# Mutations in a nanobody designed against a pyridoxamine 5'-phosphate oxidase family protein

The target was a pyridoxamine 5'-phosphate oxidase family protein from Thermoplasmata.

Target sequence: MAKLTQQMADIFRNNKTIMLATASKDGVPNVAPMGMVILQDDLETIWIVDNYMNKTLCNLLDNPVCAISVVEPGTPPISFEFKGDVTIENSGADYEKAVAFAHSKSDKYPANNLLKIRIKEIYNETPGPGAGSKV

Starting nanobody, numbered sequentially along the chain: QWQLVESGGGLVQAGGSLRLSCTASGFTFSMNSMAWYRQTAGNEREWVAFIFPGGNANYAKSVKGRFTISRDNAKNTVYLQMNSLKPEDTAVYYCATYDGDYSGDEPDLYWGQGTPVTVSS

Folding the sequences together gives this model.
Amino acid sequence: MAKLTQQMADIFRNNKTIMLATASKDGVPNVAPMGMVILQDDLETIWIVDNYMNKTLCNLLDNPVCAISVVEPGTPPISFEFKGDVTIENSGADYEKAVAFAHSKSDKYPANNLLKIRIKEIYNETPGPGAGSKV
Amino acid sequence: QWQLVESGGGLVQAGGSLRLSCTASGFTFSMNSMAWYRQTAGNEREWVAFIFPGGNANYAKSVKGRFTISRDNAKNTVYLQMNSLKPEDTAVYYCATYDGDYSGDEPDLYWGQGTPVTVSS
Repeated sequence: MAKLTQQMADIFRNNKTIMLATASKDGVPNVAPMGMVILQDDLETIWIVDNYMNKTLCNLLDNPVCAISVVEPGTPPISFEFKGDVTIENSGADYEKAVAFAHSKSDKYPANNLLKIRIKEIYNETPGPGAGSKV
Repeated sequence: QWQLVESGGGLVQAGGSLRLSCTASGFTFSMNSMAWYRQTAGNEREWVAFIFPGGNANYAKSVKGRFTISRDNAKNTVYLQMNSLKPEDTAVYYCATYDGDYSGDEPDLYWGQGTPVTVSS
């Protein structure tokens, strides 16, 4: 298991949209932008509300792993990759909190599923010495 | 060209049942979520049910337990089985889908022509 540092958490929360990468069992990749994303206070878990997923959900039902990239613009940009396992929920207390979060933004969101991402590995992607290394 | 064609609407008495069908073409049906929406006169279309690529489904509170969405990927068809129908279920029912993956923004939806359902009391 891996835990975000406070710097990583700040960068994560400052990203308006994160890019979620998934793949089929055959390794066919998919990347999609995600806007309803909540880094949990444990700094080990990320929640994403599934309103309108298609290919991403298809991949995760078959192959429940993902990667997330975050970047803070700058010279050089500061960047991390988070890899994790995904659990999908559509009932229970955590799901109801996710529904409430989605509905706080608009009652029209279906909040079809809650994706719970357990971070396993963190990689430093910042250009320069140590780029690409596991943190 | 993405096309969705609904059928199966009609007049039914309260307490009755009706099965709607929607045949899709122009996209890889098995990889898309499919949905049913409905619209009453003077109102916006409202979500009724989604069915995901894996066959899992989600329902609006007003229809949960009474309606069942299902899909047959071999026939590129999504169904809505409507049981225990009430007069307030009277609407034009639309099949819908969307392209891409979204978690925050409402996508542009592709719509069928609609199939009218009337539930008499």

All structures were modelled, and all effects on binding were predicted from those models rather than measured.

## D101W

D101W, in the binder's CDR3, was predicted to weaken binding, so the starting design remained the current lead. Neither sequence could be placed reliably on the target, leaving no contacts to explain why the bulky indole fared worse than aspartate.

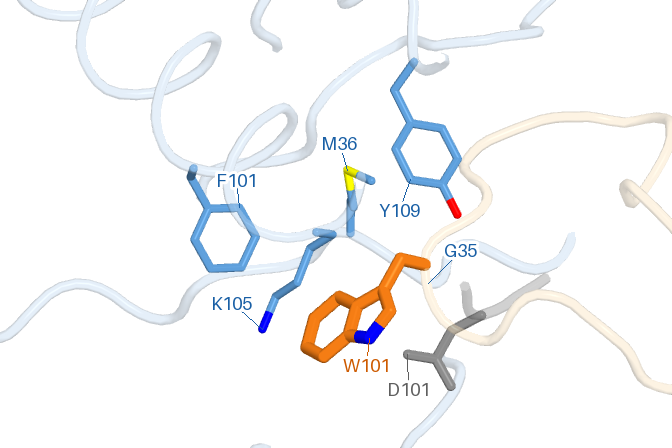
D101W near target Met36 and Tyr109, with the old binder laid onto the new pose (old side chain gray, new orange, target residues blue). Each close-up shows one of several predicted models, with close polar atoms joined by dashes; the discussion ignores those that don't recur across predictions.

## N58M

With N58M in CDR2, computed binding went up sharply, and this variant became the current lead. The nanobody now adopted a well-defined pose, with Met58 resting against target Pro110. A flexible, nonpolar side chain plausibly suited the proline ring better than a short polar amide.

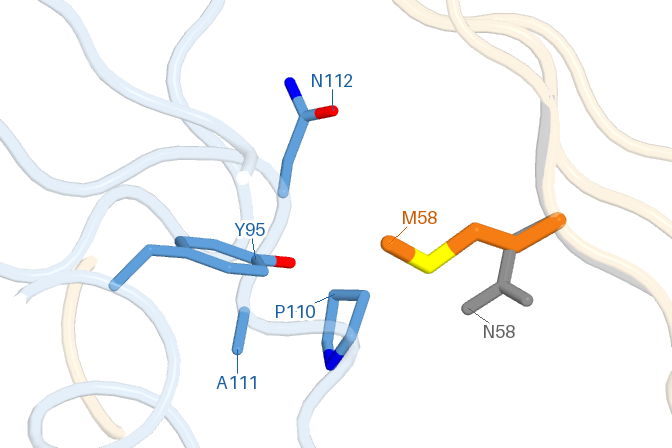
N58M beside target Pro110 and Asn112, with the old binder laid onto the new pose.

## G100L

G100L in CDR3 was computed to be highly unfavorable. The backbone of binder Gly100 had hydrogen-bonded to target Asn54, whereas the variant had no dependable pose. The loop may need glycine's small size or backbone freedom here.

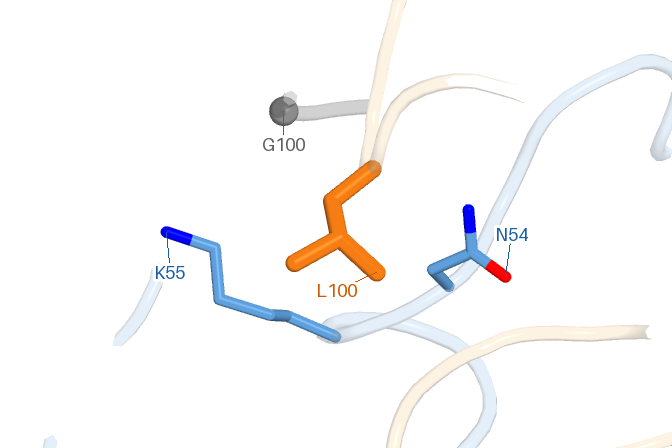
G100L beside target Asn54 and Lys55.

## S33D, G100N and G104L

Combining S33D, G100N and G104L sent computed binding far down and left the pose uncertain. In the current lead, Ser33 of CDR1 and Gly100 hydrogen-bonded to target Asn54, while the Gly104 backbone bonded to target Tyr109. Added charge or bulk could have disrupted these bonds, but no single mutation could be blamed.

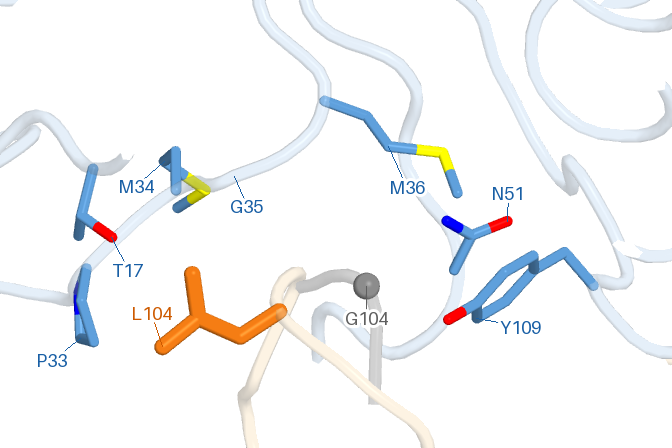
G104L among target Thr17, Met34, Gly35 and Tyr109.

## M58N, G104F and E106D

The variant carrying M58N, G104F and E106D was expected to be a weaker binder and was set aside. Each new residue nevertheless made contacts: Asn58 hydrogen-bonded to target Asn112, Asp106 formed a salt bridge with target Lys108, and Phe104 covered target Thr17, Pro33, Met34 and Gly35 while keeping its backbone bond.

Losses may have outweighed these gains. Met58's packing on target Pro110 was gone, binder Asp101 no longer lay against target Asn54, and binder Ser103 lost its hydrogen bond to the target's Met36 backbone.

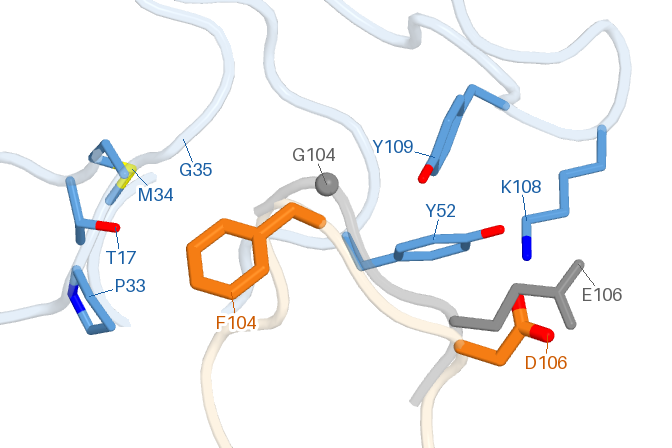
G104F and E106D with target Thr17, Met34, Lys108 and Tyr109.

## D105I

D105I in CDR3 was predicted to strengthen binding and joined N58M in the current lead. Both aspartate and isoleucine only grazed target Tyr52 and Tyr109, so the contacts did not explain the gain. Removing a charge near two aromatic rings may have helped.

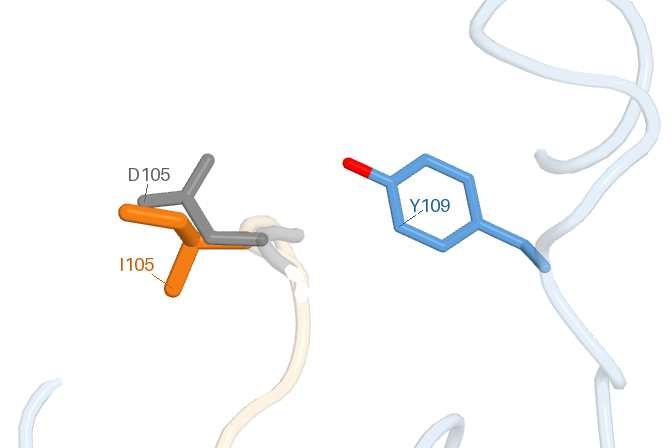
D105I near target Tyr109.

## D99E

Computed binding was essentially unchanged by D99E, and the current lead was retained. This CDR3 mutation lengthened the side chain while preserving its charge, and either residue merely brushed target Asn54.

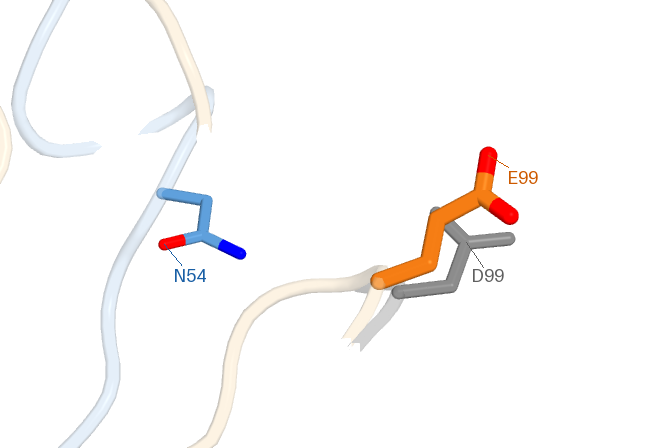
D99E near target Asn54.

## Y98H, Y102L and E106Q

Together, the CDR3 mutations Y98H, Y102L and E106Q were computed to be unfavorable. His98 still touched target Tyr52 but lacked tyrosine's hydrogen bond to that residue's backbone and its packing against target Asn54. Leu102 preserved Tyr102's contacts with target Tyr52, while Gln106 lay against target Tyr109 instead of Lys108.

Elsewhere, binder Phe50 gained contact with target Pro110, and binder Asp101 lost contact with target Met53. The missing Tyr98 hydroxyl was a plausible cost, though it was not tested alone.

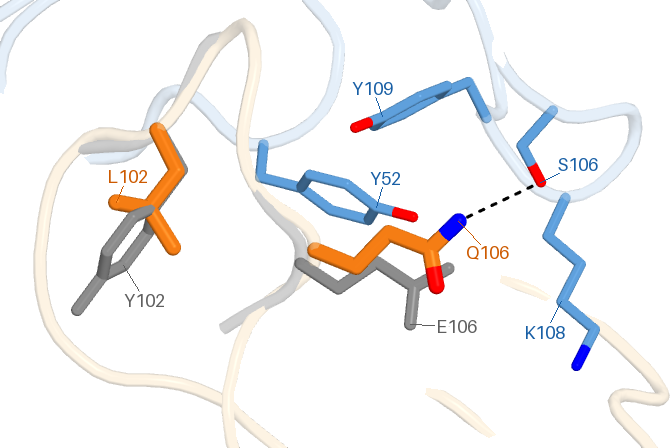
E106Q and Y102L with target Tyr52, Lys108 and Tyr109.

## F29V, D99E and G104Y

F29V, D99E and G104Y raised computed binding, and all three entered the current lead. Tyr104 kept the backbone bond to target Tyr109 and added packing against target Thr17, Met34 and Gly35. Val29 in CDR1, like the phenylalanine before it, made no persistent contact, and Glu99 remained peripheral.

The wider interface also shifted. Binder Asn32 gained a hydrogen bond to target Asn54, and binder Asn56 bonded to target Asn90 and Asn113. Packing was lost between binder Phe50 and target Tyr52, and between binder Pro53 and Asp101 and target Asn54. The new ring probably covered surface that glycine could not reach, but the gain belonged to the set as a whole.

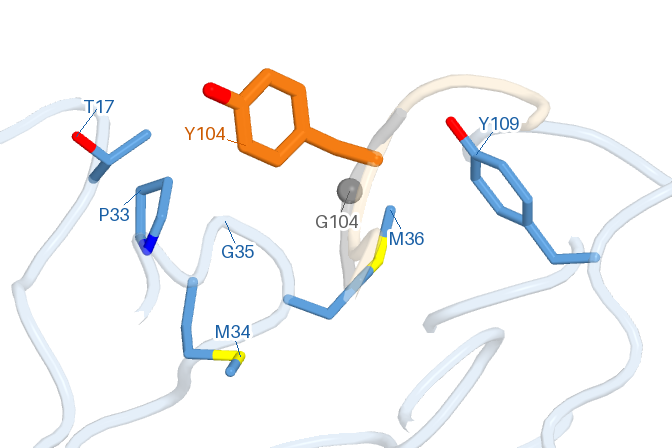
G104Y among target Thr17, Met34, Gly35 and Tyr109.

## G54I

G54I in CDR2 was predicted to weaken binding greatly. Binder Gly54 had only skimmed target Leu61, yet with isoleucine no reliable pose emerged. Light contact apparently did not mean that the loop could accommodate a branched side chain.

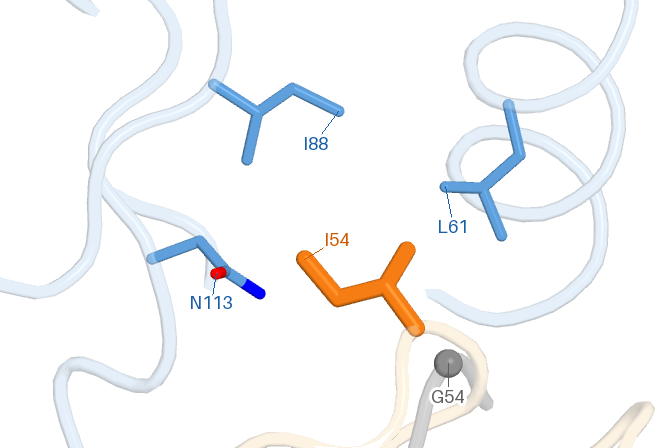
G54I near target Leu61, Ile88 and Asn113.

## M58Y, Y102I and E106Q

A much weaker binder was expected from M58Y, Y102I and E106Q. Met58 had by now been touching both Pro110 and Asn112 of the target, whereas Tyr58 retained only the proline. Ile102 preserved the contacts with target Tyr52, but neutral Gln106 gave up glutamate's salt bridge to target Lys108.

Binder Phe50 regained contact with target Tyr52, while binder Asn32 and Tyr104 lost their respective links to target Asn54 and Thr17. The lost charge pair and a poorer fit at binder position 58 may both have contributed.

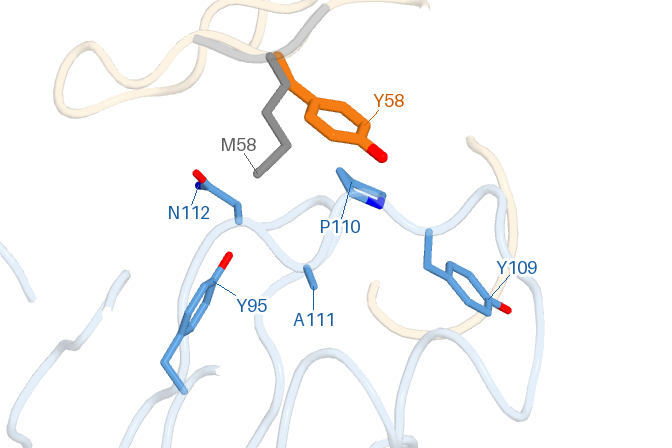
M58Y beside target Pro110 and Asn112.

## D101T, E106Q and P107W

Computed binding fell steeply with D101T, E106Q and P107W, and the nanobody could no longer be placed with confidence. Binder Asp101 had hydrogen-bonded to target Asn30 and Thr56 and to the backbone of target Asn54, Lys55 and Thr56, a network that neutral threonine probably could not reproduce. The variant also removed the charge facing target Lys108 and the proline lying against target Tyr52, so the causes could not be separated.

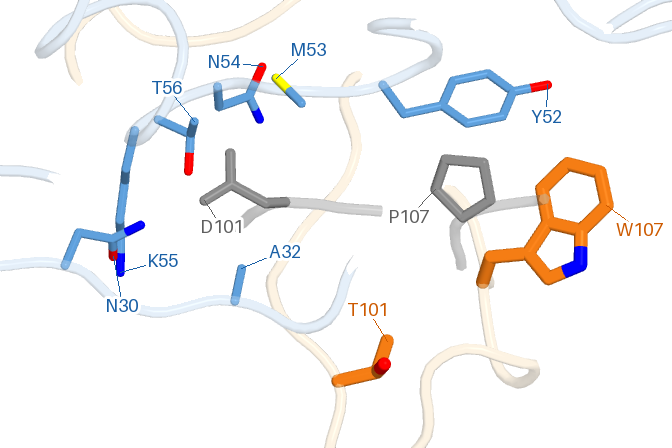
D101T and P107W laid onto the earlier design's pose, near target Asn30, Tyr52 and Thr56.

## N32Y, I105D and E106D

The combination of N32Y, I105D and E106D was computed to be strongly unfavorable. In CDR1, Tyr32 leaned on target Asn54 where asparagine had hydrogen-bonded. Asp105 reversed an earlier favorable mutation and made little contact, while Asp106 kept the salt bridge to target Lys108.

Binder Tyr104 reached target Met36, but binder Asn56 lost its bond to target Asn113, and binder Asp101 its packing against target Lys55. Lost hydrogen bonds and the restored charge were both plausible costs.

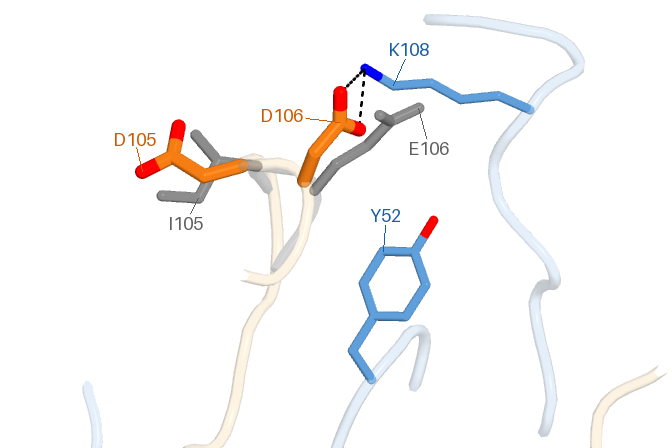
E106D and I105D near target Tyr52 and Lys108.

## G100A, D101R and P107Q

G100A, D101R and P107Q were predicted to weaken binding severely, and no trustworthy pose remained. Arginine put a long, positive side chain where a compact carboxylate had bonded to the target backbone, a likely mismatch. Changing Gly100 beside target Asn54 and Pro107 beside target Tyr52 may also have reshaped CDR3.

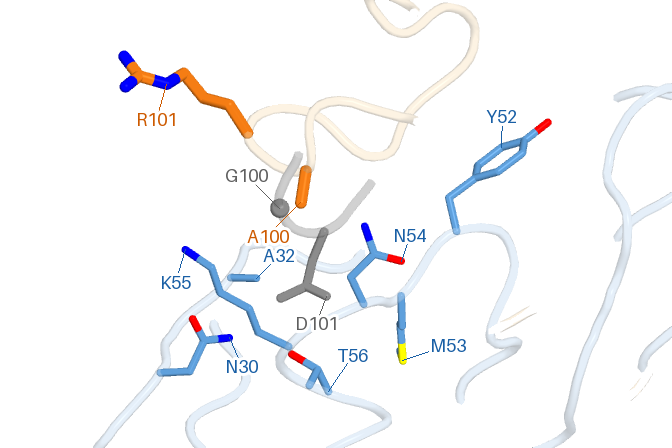
D101R and G100A laid onto the earlier design's pose, near target Asn30, Asn54 and Thr56.

## F52T

F52T alone drove computed binding far down. Phe52 in the binder's CDR2 had lain against target Pro110 and Asn112, and without it the pose was unresolved. Threonine was probably too small to replace the broad aromatic face.

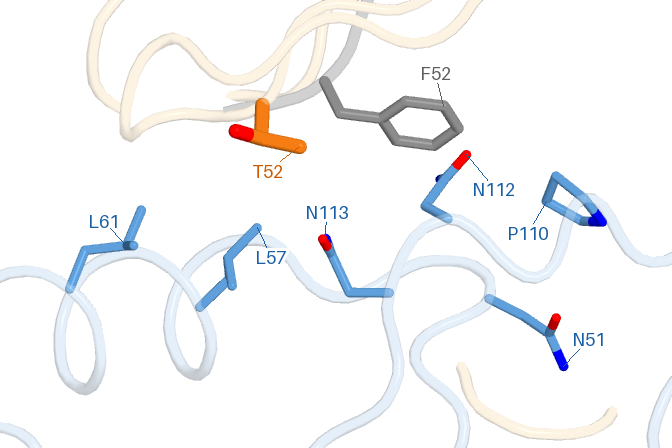
F52T near target Leu57, Pro110 and Asn112.

## S33Y, Y98N and D101L

With S33Y, Y98N and D101L, the nanobody was expected to be a far weaker binder and lacked a settled pose. All three original residues had hydrogen-bonded within the target's Tyr52 to Thr56 segment. Crowding by tyrosine, loss of the Tyr98 ring and leucine's lack of polar side-chain atoms could each have mattered.

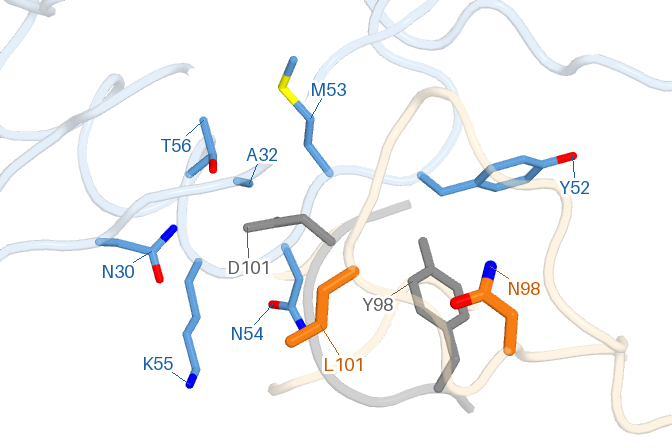
D101L and Y98N laid onto the earlier design's pose, near target Tyr52, Asn54 and Thr56.

## S33D

On its own, S33D was computed to be very unfavorable. Binder Ser33 had hydrogen-bonded to target Asn54 through both backbone and side chain, and the variant gave no convincing pose. The site seemed to suit a small neutral hydroxyl better than a larger, charged group.

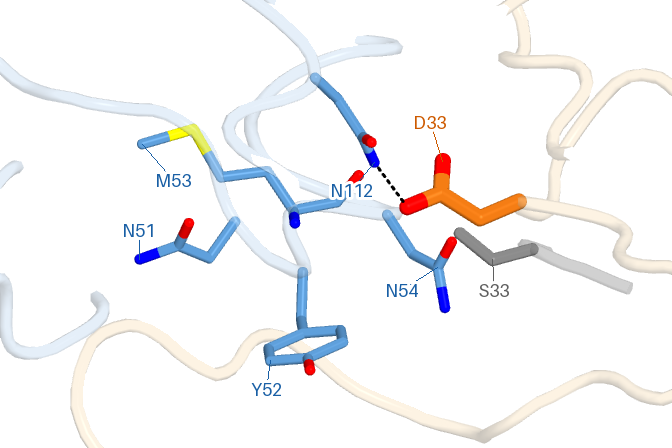
S33D near target Asn51, Tyr52 and Asn54.

## The final design

The best design carried F29V, N58M, D99E, G104Y and D105I. It had a confidently modelled interface and was predicted to bind far more strongly than the starting nanobody.

Final sequence: QWQLVESGGGLVQAGGSLRLSCTASGFTVSMNSMAWYRQTAGNEREWVAFIFPGGNAMYAKSVKGRFTISRDNAKNTVYLQMNSLKPEDTAVYYCATYEGDYSYIEPDLYWGQGTPVTVSS

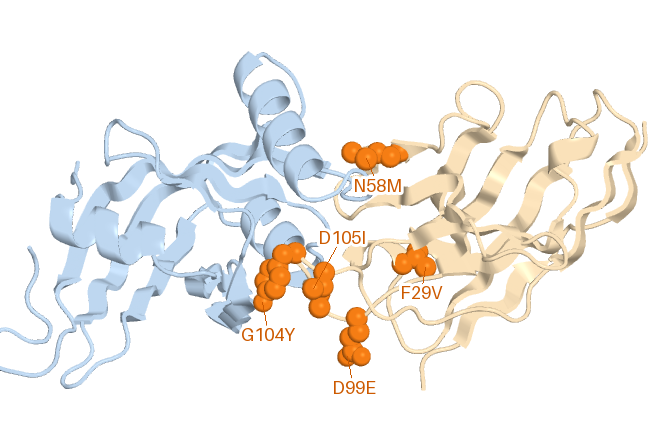
The final complex, with the target pale blue, the binder pale orange and the side chains that differ from the start as orange spheres.

## What the predictions favored

The predictions favored a close polar fit around the target's Tyr52 to Thr56 segment, especially Asn54. On the binder, this meant a small hydroxyl at Ser33, glycine at 100 and a short carboxylate at Asp101, supported by hydrogen bonds from Asn32 and Tyr98. Binder position 102 kept its contacts with other hydrophobic side chains, although only in variants that fared worse.

Target Pro110 and Asn112 were best served by aromatic Phe52 and flexible Met58 on the binder. Isoleucine was preferred to aspartate at binder position 105. Evidence from combined mutations also supported Tyr104 against target Thr17, Met34 and Gly35, and an acidic residue at 106 facing target Lys108.

The clearest changes to avoid in the binder were bulk at Gly54 or Gly100, aspartate at 33 and a small residue at 52. Every variant that replaced Asp101 was also predicted to bind more weakly.